Side-chain substitutions in a minibinder against a bacterial GIY-YIG domain protein

This site on a bacterial GIY-YIG domain-containing protein poses a problem of mixed chemistry. Exposed leucine and aromatic side chains lie among basic, acidic and neutral polar groups, so a binder must cover nonpolar surface while finding partners for the polar atoms it buries. All structures and outcomes described here come from modelling, and none has been checked by experiment.

Target sequence: MASLKDIDNLVLRFSLEYRRAELPPIRRSEIYSLFSDKSIVPNAKLYWPETWPNSGERGVYAIFSRGKVLYIGKASLQDLGYRVGSYFMYSPDRKSAIPKSGHTWSQQPTSIVTWAVPKELFFEASALEEFLIFNLNSQLPDNTVGKAT

Starting 92-residue binder: MSEFEKRLKFMFSLFGLIEKEDKRLRASKNYFEYSQIAFDHDERAEAMYDSGESKASLVAEAEAFIRELREKFPDDPDIQELADMVEEIVRQ

Backbone model:
């Protein structure tokens, strides 16, 4: 499974190979922990139930378990906060965000990171998502239905 | 308008509405069930849009969403109001 560093390296490569240099840079968020307890996710700077990272922006999100990426998705026609938030609900003890019952995950999600693109360039979200999924391939266990071929 | 522009305007209108109304619907007692249905609809519609499905196909998916909201939440006026607004977008 891929790491945050693997994704950051690919985002940098996407930027250098395909983006015009004068465009605003893609903005990576801090690590957002799905747990209120600040000791659970190393290196997190944001914690449930704080506002989702880059919530008013468009872009790409990655959902992690224990520092390894499970899933990459995009928010091109809707805001990142809406798209990311739609995956989760309160845990019974209300101390964490857990997947909604209709969502199957290979491991429990623990953290989120987002990469924002300029809102007027919302199409970049789709392009970046496709680039990341193509290059990470089978390292994305929960993107897997039909995408690894 | 081109087919590209028709498809894009429809999706912006539909997804913009759903996103905006989600804030209002969080107060509904039915929100958790509604939000799962909306998530599934958003996922299907976005996948159809990304794969190049026609506006007519995207409209049909929105119509299925309306039907599900009416069937599952007949006594929730806030969710029925969303269904009415989506129906208006579908008709233009």

The binder meets the target through its first two helices. Each variant is made from, and compared with, the best design so far, called the working design.

The first substitution, Asp42Leu, replaces a helix 2 carboxylate that hydrogen bonds to target Gln78 and Tyr82. Predicted affinity falls sharply, and no reliable binding arrangement emerges. Leucine is similar in size but cannot accept hydrogen bonds, so it probably leaves these polar groups unpaired.

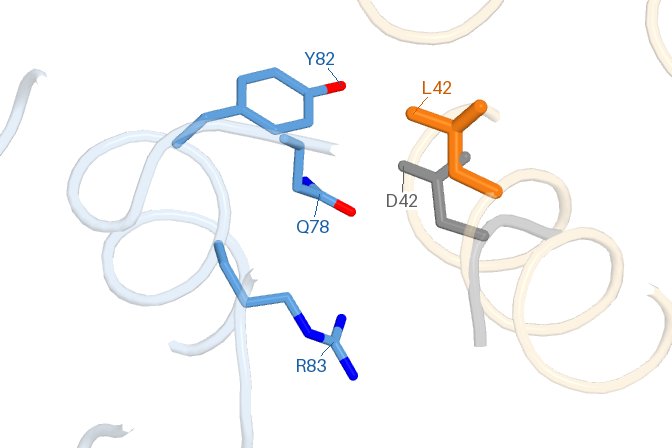
Asp42Leu beside target Gln78, Tyr82 and Arg83, with the old side chain gray, the new one orange and target residues blue. Throughout, dashed lines are the polar contacts of just the one model drawn; the text follows the consensus of the predictions, so the two can differ.

Arg67Lys alters a helix 3 residue that has no persistent target contact. The variant scores level with the working design and is not adopted. Lysine also stays clear of the target, and preserving the charge away from the interface presumably changes little.

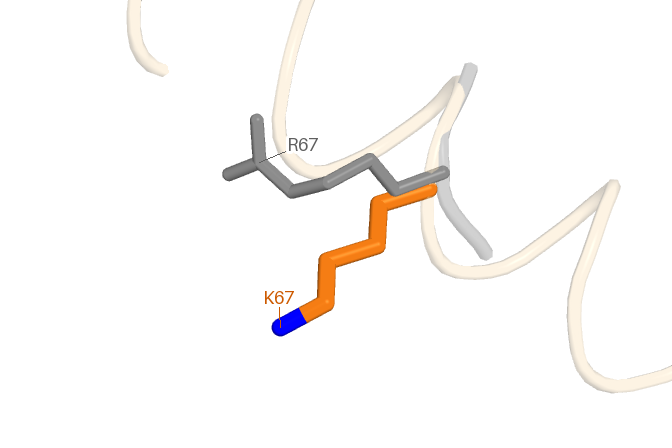
Arg67Lys, with no target residue near enough to draw.

Phe39Val removes a helix 2 ring that rests against target Ser86, Tyr87 and His103. This variant is predicted to bind much more weakly, and its placement is uncertain. Valine likely cannot span the same surface, and its branched side chain is also less suited to a helix.

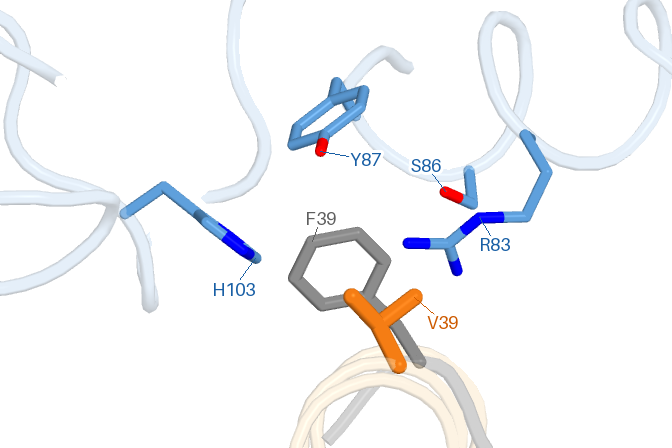
Phe39Val with target Arg83, Ser86, Tyr87 and His103.

In helix 1, Ile18Ser changes a residue that only grazes target Tyr82. The variant scores far below the working design and has no dependable docked position. So slight a contact hardly explains the loss; isoleucine may instead support the binder's own helical packing.

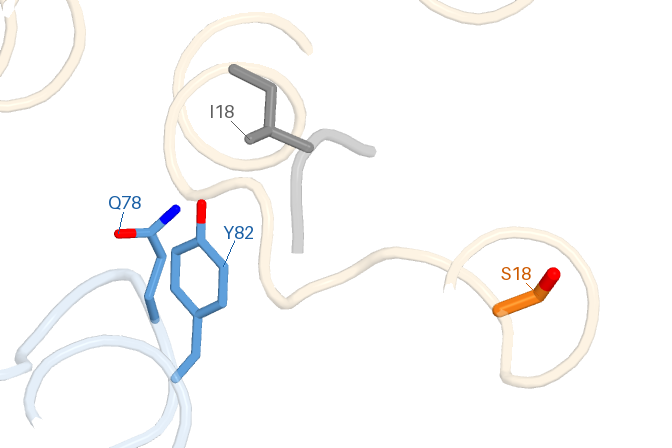
Ile18Ser overlaid on the earlier design's pose, with target Gln78 and Tyr82.

Gln36Glu puts a charge on a helix 2 residue that hydrogen bonds to target His103. Predicted affinity is essentially unchanged, and glutamine stays. The glutamate lies against target Lys100 and hydrogen bonds to the backbone of Ser101 and Gly102, while binder Phe4 loses contact with target Phe123. This loop seems to offer alternative polar partners of similar worth.

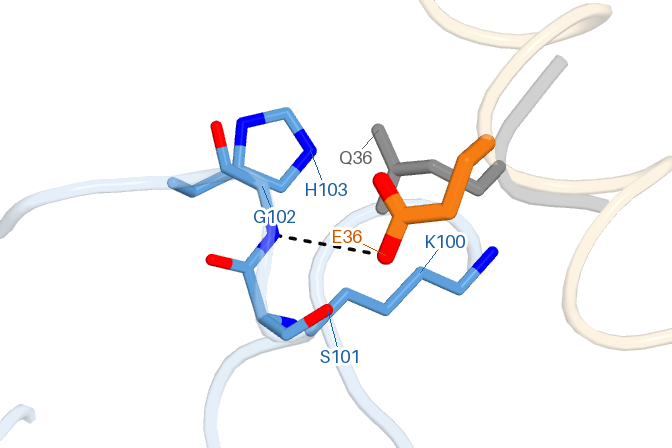
Gln36Glu with target Lys100, Ser101, Gly102 and His103.

Phe39Glu exchanges the ring on target Ser86, Tyr87 and His103 for a carboxylate. Predicted affinity drops steeply, leaving the complex poorly defined. Aromatic packing is probably lost, with an added cost for stripping water from a charge.

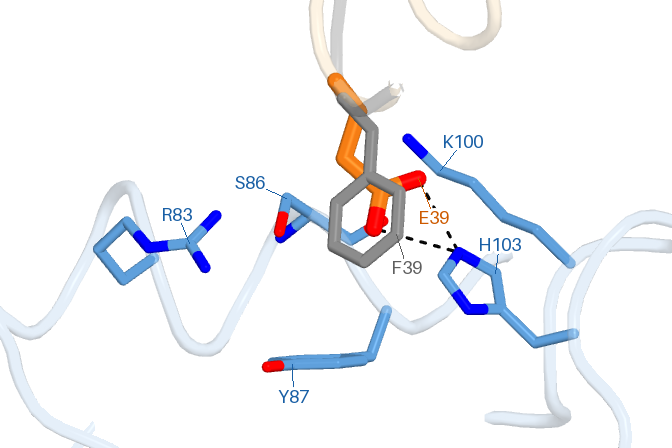
Phe39Glu with target Arg83, Ser86, Tyr87, Lys100 and His103.

Ser35Glu lengthens a helix 2 side chain that hydrogen bonds to target Lys100. The variant scores below the working design. Glutamate nonetheless contacts Lys100 and forms a salt bridge with it, while binder Phe4 again leaves target Phe123. An exposed ion pair may not repay the cost of desolvating and ordering a longer side chain.

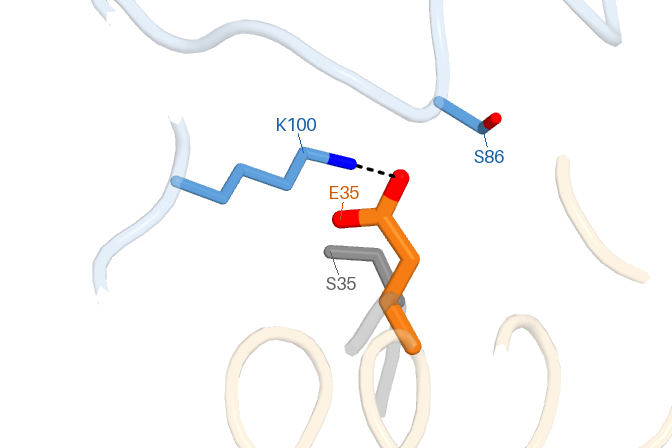
Ser35Glu with target Ser86 and Lys100.

Glu46Asp shortens a helix 2 residue that leans on target Lys74 and forms a salt bridge with Arg83. The result is predicted to bind more weakly. Aspartate merely brushes Lys74 and Leu77, the bridge disappears, and binder Glu19 no longer rests on target Gln78. With charge conserved, inadequate reach is the likely cause.

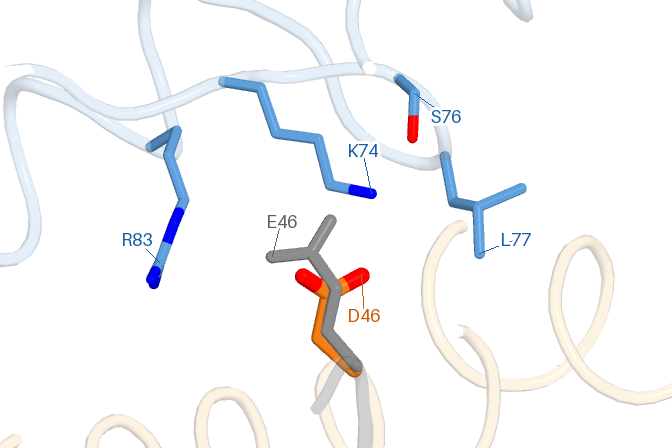
Glu46Asp with target Lys74, Ser76, Leu77 and Arg83.

Phe12Arg replaces a helix 1 ring lying against target Leu77 and Phe122. Predicted affinity rises, and this variant becomes the working design. Arginine makes only glancing contact with either residue. Elsewhere, binder Gln36 gains a hydrogen bond to target Ser101, and binder Phe4 parts from target Phe123. These contacts do not clearly explain the gain, but they suggest that the ring is dispensable.

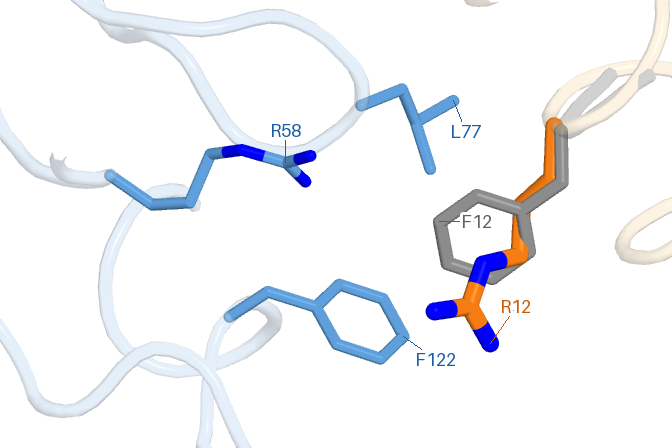
Phe12Arg with target Arg58, Leu77 and Phe122.

With Arg12 in place, Glu19Asp shortens a helix 1 residue that contacts target Gln78, Asp79 and Tyr82. The glutamate hydrogen bonds to the backbone of Asp79 while sitting near its negative side chain. This variant scores far below the working design. Aspartate keeps that bond and the charge conflict, and stops packing against Asp79. Both it and binder Asp42 now hydrogen bond to target Gln78, whereas the backbone of binder Phe15 loses its bond to that residue. The shorter side chain may distort the fit without relieving the repulsion.

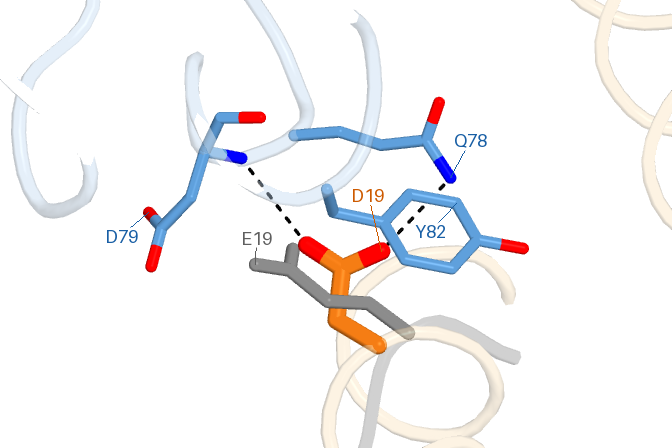
Glu19Asp with target Gln78, Asp79 and Tyr82.

Phe39Glu is next made in the Arg12 background, where the ring still covers target Ser86, Tyr87 and His103. Once more, predicted affinity falls a long way and the binder has no well-defined placement. Arg12 apparently cannot compensate for a charge on this patch.

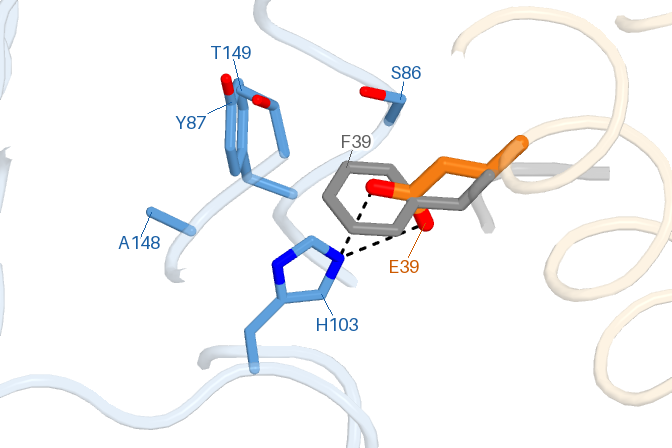
Phe39Glu in the Arg12 background, with target Ser86, Tyr87, His103, Ala148 and Thr149.

Phe39Asn substitutes a neutral amide for the same ring. The variant scores below the working design, though by less than the valine and glutamate variants did in their comparisons. Asparagine touches target Ser86 and hydrogen bonds to its backbone, but leaves Tyr87 and His103. Binder Asp42 gains a bond to target Gln78, while binder Phe15 loses its backbone bond to Gln78 and binder Glu43 its salt bridge to target Arg83. The bond to Ser86 may partly offset the missing aromatic surface.

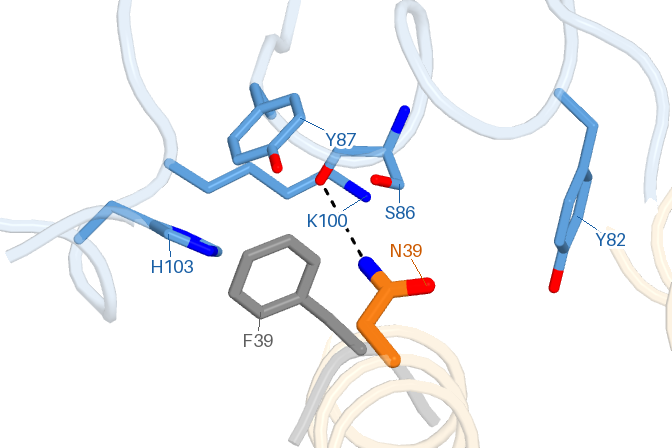
Phe39Asn with target Tyr82, Ser86, Tyr87, Lys100 and His103.

Phe15Tyr adds a hydroxyl to a helix 1 residue that contacts target Leu77 and Gln78 and bonds to Gln78 through its backbone. The variant is predicted to bind far more weakly. The ring keeps both neighbours, but the backbone bond is absent. Binder Glu19 also loses its packing on target Gln78 and binder Gln36 its bond to target Ser101, although binder Asp42 gains a bond to Gln78. The hydroxyl may lack room or a partner, shifting the binder.

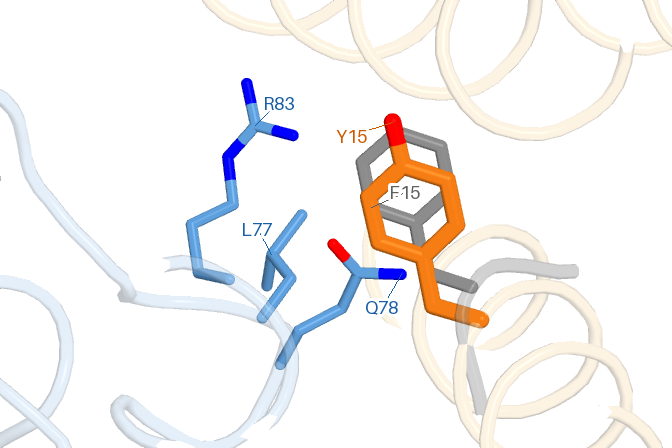
Phe15Tyr with target Leu77, Gln78 and Arg83.

Asp50Gln neutralizes a helix 2 residue that forms a salt bridge with target Lys74. A large fall in predicted affinity follows, and the model cannot place the binder with confidence. The charge pair probably anchors this end of the helix in a way that a longer, neutral amide cannot.

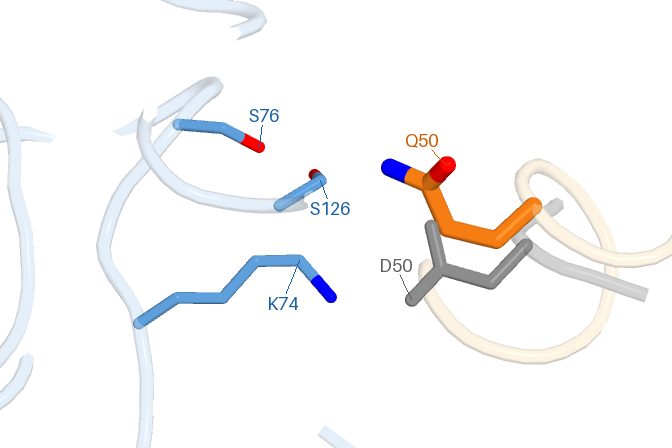
Asp50Gln with target Lys74, Ser76 and Ser126.

Glu19Gln swaps an amide for the carboxylate that contacts target Gln78, Asp79 and Tyr82. The variant is predicted to bind more tightly and becomes the working design. Glutamine retains packing on Asp79 and Tyr82 and the bond to the Asp79 backbone, and now hydrogen bonds to the Asp79 side chain too. Binder Gln36 loses a bond to target Ser101, though it engages that residue's backbone. Unlike aspartate, glutamine preserves length while turning repulsion into hydrogen bonding, which plausibly explains their opposite outcomes.

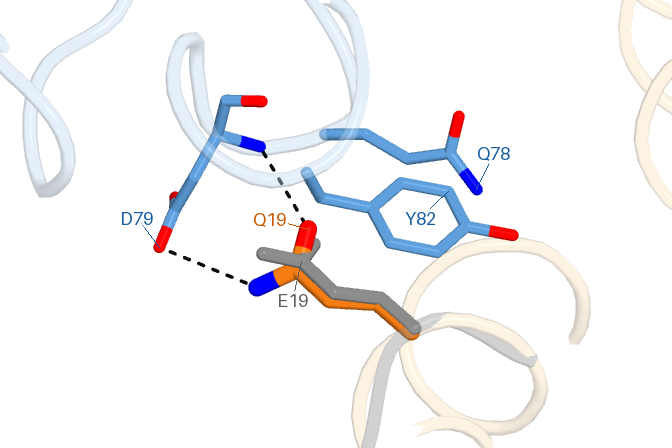
Glu19Gln with target Gln78, Asp79 and Tyr82.

The best design overall carries Phe12Arg and Glu19Gln, scores above the starting binder, and has a confidently predicted interface.

Final sequence: MSEFEKRLKFMRSLFGLIQKEDKRLRASKNYFEYSQIAFDHDERAEAMYDSGESKASLVAEAEAFIRELREKFPDDPDIQELADMVEEIVRQ

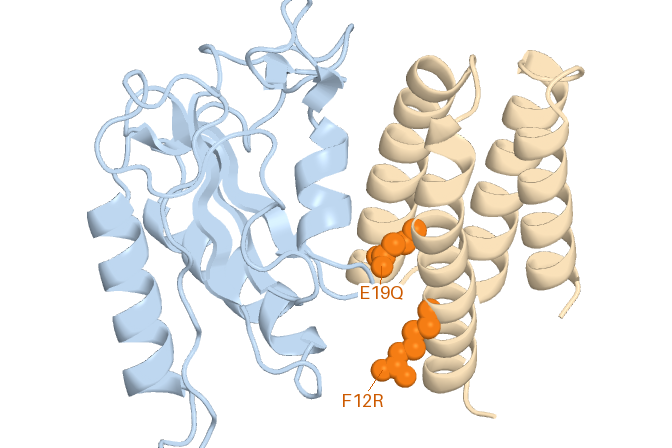
The final complex, with the target pale blue, the binder pale orange and the substituted side chains as orange spheres.

Against this target, the predictions favor phenylalanine at binder position 15, on target Leu77 and Gln78, and at 39, across target Ser86, Tyr87 and His103. They favor binder Asp42 for hydrogen bonding to target Tyr82, the long Glu46 for reaching target Arg83, and Asp50 opposite target Lys74. Binder position 19 does best with a neutral amide beside target Asp79. Serine is preferred to glutamate at 35 and arginine to phenylalanine at 12, while 36 accepts glutamine or glutamate. Binder Asp22, Glu43 and Tyr49 contact target Tyr82, Lys147 and Leu77, respectively, but remain untested. The predictions argue against an acid facing Asp79, a hydroxyl on ring 15, a smaller or charged residue at 39, shortening Glu46, neutralizing Asp42 or Asp50, and trimming Ile18 to serine.